Side-chain preferences at a nanobody interface with bacterial thioredoxin

A phenylalanine on a β-strand lies at the centre of the site considered here on bacterial thioredoxin, a small disulfide-reducing protein. The binder is a nanobody, and its variants are ranked one at a time against the best design so far, the incumbent. All structures and outcomes reflect what a computational prediction makes of the interface, and none comes from an experiment.

Target sequence: MATTNLTKENFGSTIEGTDVVLVDFWASWCGPCRRFGPIFEEASGRHDGVVFGKVDTEAEQDLAFALDIQSIPTIMAFRAGVLVFRHSGLLNGAQVDDLVKQVKELDPEKLKEKVREGSAD

Starting nanobody: EVQLLESGGGEVQPGGSLRLSCAASGFTRRKSYMSWYRQAPGKQREWVSVINVFGITIYAESVKGRFTISRDNAKNTLYLQMSSLRAEDTAVYYCARSKHYSGPRDIDSWGQGTLVTVKP

The two are predicted to dock like this:
Amino acid sequence: MATTNLTKENFGSTIEGTDVVLVDFWASWCGPCRRFGPIFEEASGRHDGVVFGKVDTEAEQDLAFALDIQSIPTIMAFRAGVLVFRHSGLLNGAQVDDLVKQVKELDPEKLKEKVREGSAD
Amino acid sequence: EVQLLESGGGEVQPGGSLRLSCAASGFTRRKSYMSWYRQAPGKQREWVSVINVFGITIYAESVKGRFTISRDNAKNTLYLQMSSLRAEDTAVYYCARSKHYSGPRDIDSWGQGTLVTVKP
Repeated sequence: MATTNLTKENFGSTIEGTDVVLVDFWASWCGPCRRFGPIFEEASGRHDGVVFGKVDTEAEQDLAFALDIQSIPTIMAFRAGVLVFRHSGLLNGAQVDDLVKQVKELDPEKLKEKVREGSAD
Repeated sequence: EVQLLESGGGEVQPGGSLRLSCAASGFTRRKSYMSWYRQAPGKQREWVSVINVFGITIYAESVKGRFTISRDNAKNTLYLQMSSLRAEDTAVYYCARSKHYSGPRDIDSWGQGTLVTVKP
């Protein structure tokens, strides 16, 4: 059970170097973020091989701006370096687990084709 | 402009099934989340389910296990397969589109709705 702090210095390499990454964008002043944090951390203990990263949007304002974070909490999911899911708002633990399962089931080669075709974000 | 048109609503008995469709037209080349919402008489519109272009789905707890959202990108059509219907599922069902899901404020297109009535 471990989350990883992500910053502008390690965000890119983590996303590119890891098969599945989930990211929680948060801030200490954000009440819903404080409710989601424990859910996200508990989920990190259930999914070996998945990086659960946290971005403190107050400390990483440039990164949050570059990723167009307009509300928090925001969760992002990456598969083989490709952003495949983005959600602003709370998820419960079962929803996070189901998201991880679905992300793992995505075929990386089909994701690369979809990006090349310009139909993916 | 994206235009959304729902169909497939109607009357059904408890325990029955319906399949709703939402035909989308207009230009869209961006990733989009397609959602179903519903509004019972006298109630606020509530979220039901969401699916993105990659096929990732999330469901409201009240419908999980009974409803299935799906998307046919070639036909630009969103579906909601509803089963084990109950009286509390009676509502006008709306199709919606957004860049990403974070609630009604991020919805950039709404359909006109289709009525589902579960008769006692």

Numbering runs sequentially along each chain and follows no antibody scheme. The starting design engages the target mainly through CDR2, whose Phe54, Ile56 and Ile58 lie across the strand bearing target Val84 and Phe85 and the helices beside it. Binder Asn52 hydrogen-bonds to the backbone of Val84, while the backbones of binder Thr57 and Tyr59 bond to target Gln102 and Gln95, respectively. Tyr33 of CDR1 rests on Phe85 and bonds to the backbone of target Arg86, and framework Glu61 bonds to target Asn92.

The first trial, F54T, sharply decreases predicted affinity. In the incumbent, the Phe54 ring sits among target Val84, Leu106, Leu111 and Lys114, a largely nonpolar surface. With threonine there, the nanobody cannot be placed reliably on the target. A short, partly polar side chain probably leaves too much of this surface uncovered.

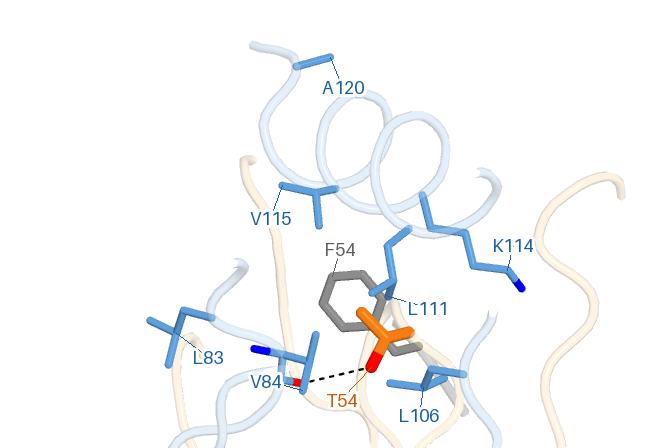
F54T beside target Val84, Leu106, Leu111 and Lys114, with the old side chain in gray, the new one in orange and target residues in blue. The close-ups each come from a single predicted structure, whose polar contacts are dashed; a bond that most other predictions lack is treated as absent in the text.

I56N also brings a large decrease in predicted affinity. Binder Ile56 spans target Val84 and Phe85 on the strand and Gln102 on the adjacent helix, whereas the variant yields no trustworthy binding geometry. Asparagine is close to isoleucine in size, so the likelier cause is the cost of burying an amide against hydrophobic groups.

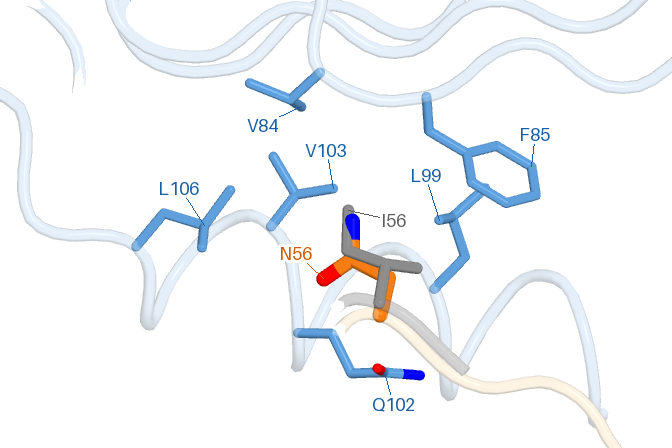
I56N laid onto the earlier design's pose, with target Val84, Phe85 and Gln102.

With I58L, predicted affinity increases. Isoleucine at this CDR2 position contacts target Phe85 and Gln95, and leucine keeps both while also reaching His87. The two residues are isomers, which suggests that shape is what matters: branching farther from the backbone may suit this surface better. The Leu58 design becomes the incumbent.

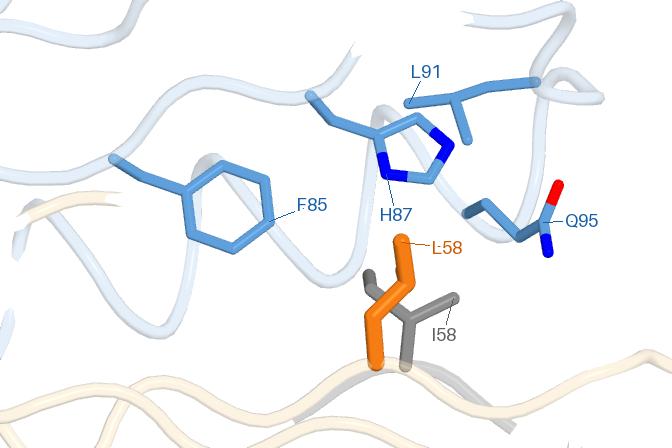
I58L among target Phe85, His87, Leu91 and Gln95.

In CDR3, S102V decreases predicted affinity. The incumbent's Ser102 lies against target Phe85 and shares a main-chain hydrogen bond with Arg86. Valine loses both interactions and only grazes Arg86, His87 and Ser88. Its branched, nonpolar side chain may keep the loop from settling against the strand.

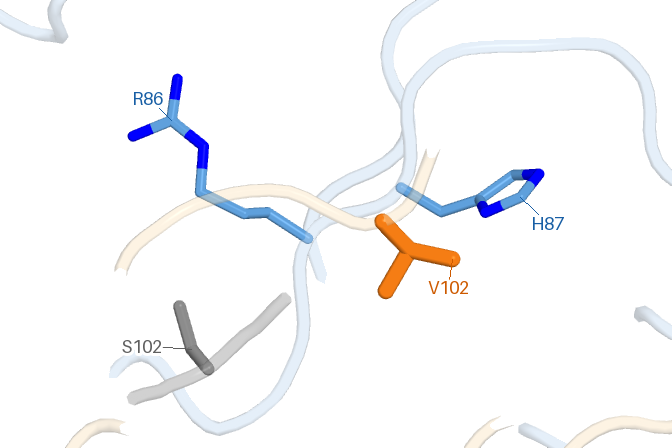
S102V near target Arg86 and His87, with the old binder laid onto the new pose.

The paired edit N52M+Y59Q lowers predicted affinity. Binder Met52 leans on target Phe85 but gives up the hydrogen bond to the Val84 backbone. Gln59 retains the bond to target Gln95, as might be expected of a main-chain interaction. New contacts elsewhere, from binder Phe54, Ile56 and Tyr101 to target Val82, Val103 and Gln70 respectively, do not compensate. The missing hydrogen bond is a plausible cause, although the trial does not separate the two edits.

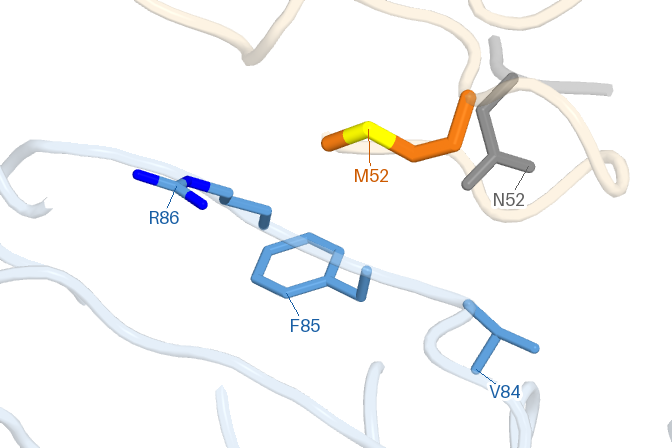
N52M beside target Val84, Phe85 and Arg86.

N52F, made alone, decreases predicted affinity steeply. The new ring contacts target Val84 and Phe85, but the bond to the backbone is again absent, and binder Ile56 exchanges its contact with Val84 for one with Val103. Despite its hydrophobic surroundings, position 52 appears to need a compact polar group that can satisfy the edge of the strand without displacing its neighbours.

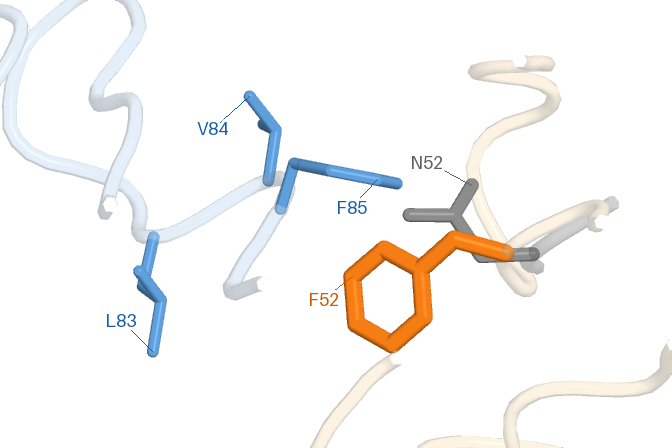
N52F beside target Leu83, Val84 and Phe85.

I56M+R105S leaves predicted affinity essentially unchanged. Binder Met56 touches the same target residues as the incumbent's isoleucine: Val84, Phe85, Gln102 and Leu106. In CDR3, Arg105 merely brushes target Gln70, and serine does the same at Ser71. Set beside I56N, the result suggests that hydrophobic character matters more than exact shape at position 56. Neither edit is kept.

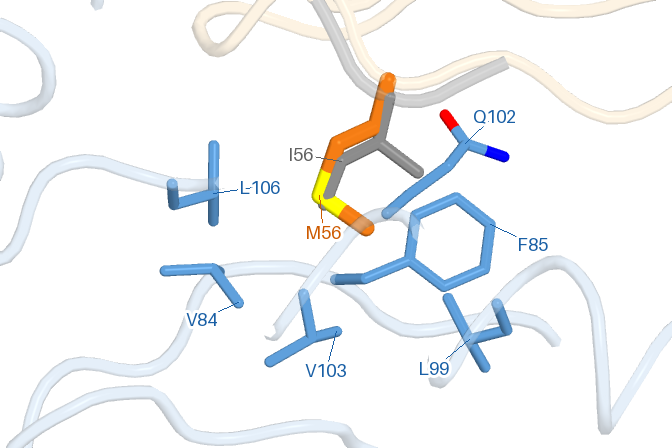
I56M among target Val84, Phe85, Gln102 and Leu106.

After Y33L, predicted affinity holds about level. Although binder Tyr33 is well engaged in the starting model, in the incumbent it makes only a glancing contact with target Arg86, and leucine finds no consistent partner. The aromatic ring therefore seems to contribute little in this background. The incumbent stands.

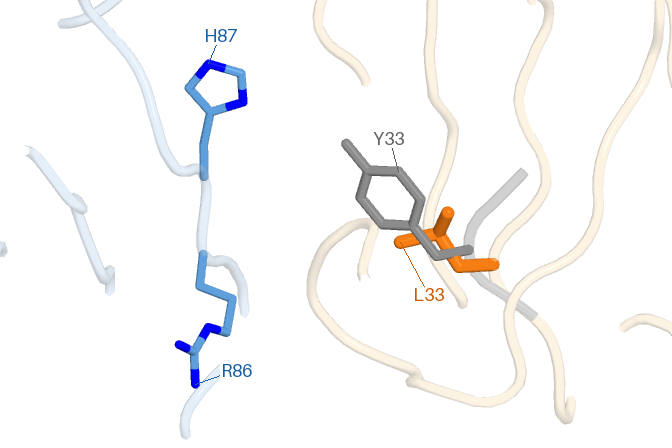
Y33L near target Arg86 and His87.

Y33W+Y101W produces a decrease in predicted affinity. Binder Trp33 has no lasting contact with the target, while Trp101 in CDR3 lies on target Arg86, where the tyrosine it replaces has no regular partner. These contacts do not explain the decrease, and it cannot be assigned to either tryptophan alone.

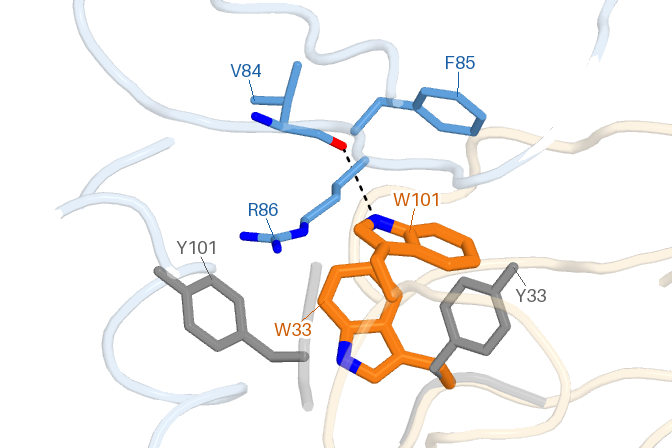
Y33W+Y101W with target Val84, Phe85 and Arg86, the old binder laid onto the new pose.

Under Y33R+F54K, predicted affinity decreases greatly. The incumbent's Phe54 is seated against target Val84, Leu111 and Lys114, and its Tyr33 hardly reaches Arg86. The variant has no dependable placement to compare with this. A lysine at position 54 would bring positive charge into a nonpolar patch beside Lys114, an explanation consistent with F54T, though Arg33 may contribute too.

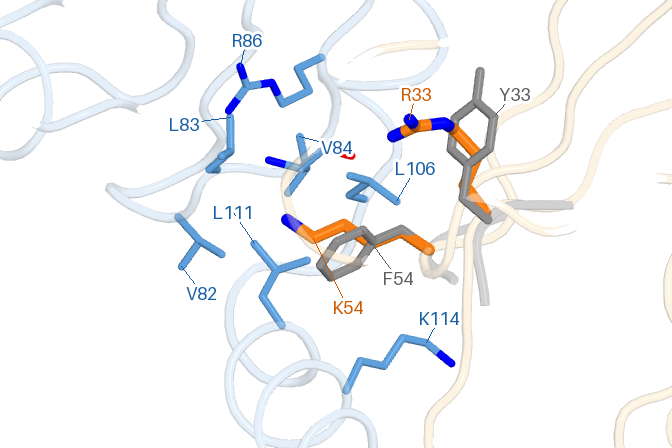
Y33R+F54K laid onto the earlier design's pose, with target Val84, Arg86, Leu111 and Lys114.

S102G decreases predicted affinity. Like valine, glycine forfeits the contact with target Phe85 and the main-chain bond to Arg86, and it only skims Ser88. Binder Arg30 gains a backbone hydrogen bond to target Asp121 and binder Tyr101 meets His87, without making up the difference. Since both a bulkier and a smaller residue fall short, serine's size and hydroxyl may together hold the loop in register with the strand.

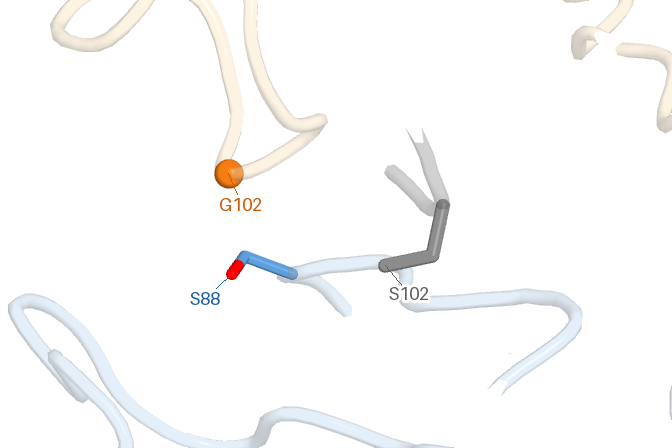
S102G near target Ser88, with the old binder laid onto the new pose.

L58Y causes a large decrease in predicted affinity. Binder Leu58 fits between target Phe85, His87 and Gln95, and with tyrosine in its place the arrangement of the complex becomes uncertain. A site that distinguishes leucine from isoleucine is probably too confined for a long, rigid phenol.

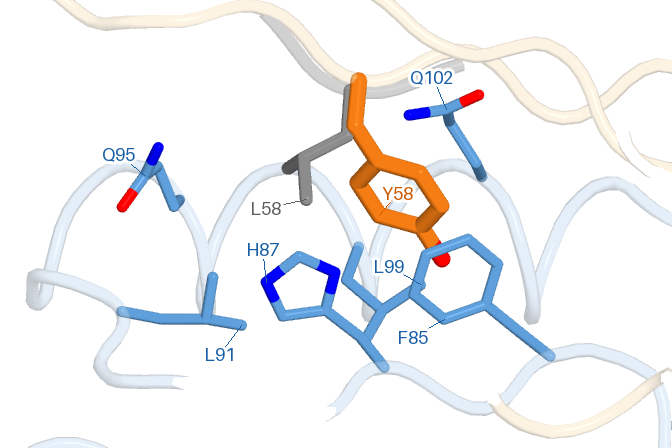
L58Y laid onto the earlier design's pose, with target Phe85, His87, Leu91 and Gln95.

Y33A+R105D causes a large increase in predicted affinity. Where binder Arg105 scarcely reaches target Gln70, aspartate settles against Ser88 and hydrogen-bonds to both its side chain and its backbone. Other parts of CDR3 also engage, with Tyr101 bonding to the backbone of target Leu83 and Pro104 resting on His87. Ala33 itself makes no persistent contact. A short hydrogen-bond acceptor appears well suited to this end of the strand, but removing the tyrosine ring could also give the loop room, so neither edit can take sole credit. Both pass into the new incumbent.

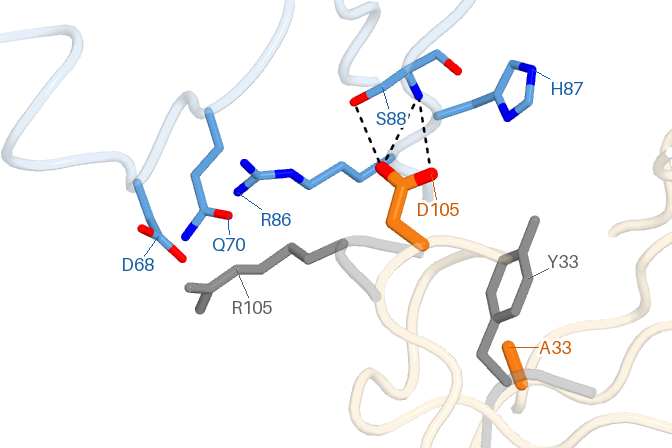
Y33A+R105D with target Gln70, Arg86, His87 and Ser88.

With P104G, predicted affinity increases further. Binder Pro104 contacts target His87, whereas glycine forms a main-chain hydrogen bond with Arg86. Glycine offers an amide hydrogen and a flexibility that proline lacks, and either could permit this pairing. Framework Trp47 now covers His87, and target Asp68 gains a salt bridge from binder Lys99 and a hydrogen bond from His100, although Asp105 loses its bond to the Ser88 backbone. The edit is carried forward.

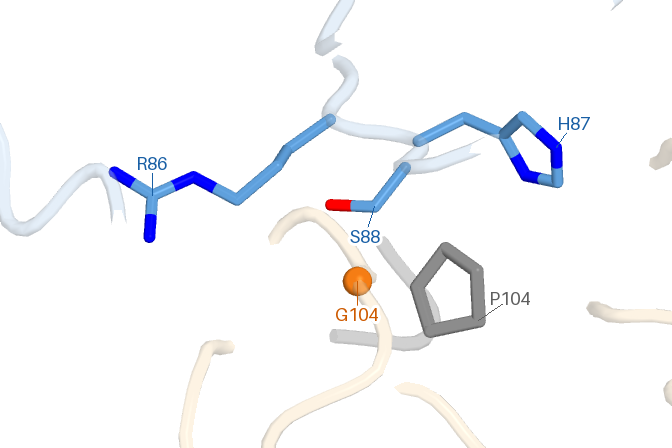
P104G beside target Arg86, His87 and Ser88, with the old binder laid onto the new pose.

N52Y+Y101I sharply decreases predicted affinity. Binder Tyr52 trades the bond to the target Val84 backbone for one to the Arg86 backbone, and lies against Phe85 and Arg86. Ile101 loses the tyrosine's bond to target Leu83 and its contact with Val115, making only a faint approach to Ser119. Binder Phe54 and Ile56 pick up target Val82 and Leu106, but binder Lys31 parts from Glu117 and Trp47 from His87. The outcome agrees with the other replacements of Asn52, although the loss of Tyr101 may matter as much.

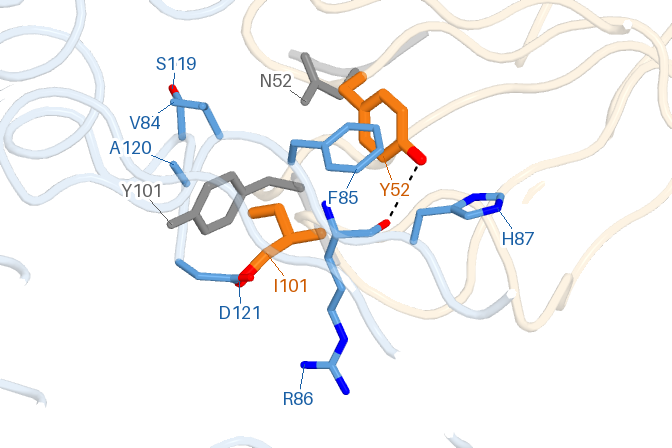
N52Y+Y101I with target Val84, Phe85, Arg86 and Ser119.

The best design of the series is thus Y33A+I58L+P104G+R105D. Its predicted affinity is far above that of the start, and its interface is modelled with confidence.

Final nanobody: EVQLLESGGGEVQPGGSLRLSCAASGFTRRKSAMSWYRQAPGKQREWVSVINVFGITLYAESVKGRFTISRDNAKNTLYLQMSSLRAEDTAVYYCARSKHYSGGDDIDSWGQGTLVTVKP

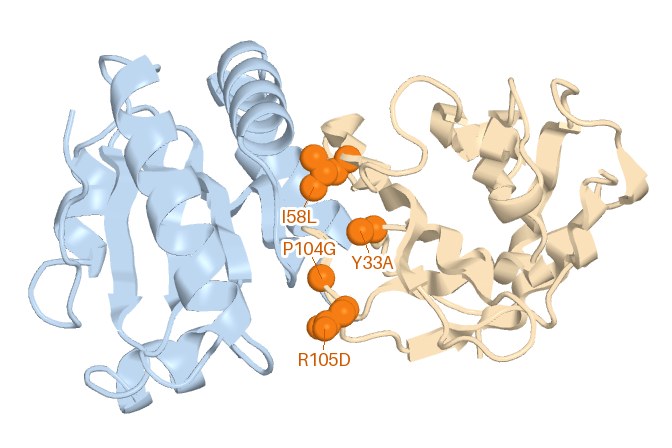
The whole final complex, with the target in pale blue, the binder in pale orange and the side chains that differ from the start as orange spheres.

Against this target, the predictions favor a binder that covers Val84, Phe85 and the flanking helices with well-fitted hydrophobic side chains. In CDR2 this means phenylalanine at position 54, isoleucine or probably methionine at 56, and leucine at 58. They also favor hydrogen bonds to the exposed backbone of the target strand, from binder Asn52 to Val84, from Tyr101 to Leu83, and from Ser102 and Gly104 to Arg86. Aspartate at 105, which in the final model lies on target Ser88 and bonds to Ser71, is favored together with alanine at 33, even though it sits near the like charge of target Asp68.

The changes to avoid, on the same predictions, are polar or charged residues at binder positions 54 and 56, a large ring at 58, bulky replacements for Asn52, and valine or glycine in place of Ser102. Extra nonpolar contact is not enough by itself: the variants that gain it while giving up the hydrogen bond to the Val84 backbone all have lower predicted affinity.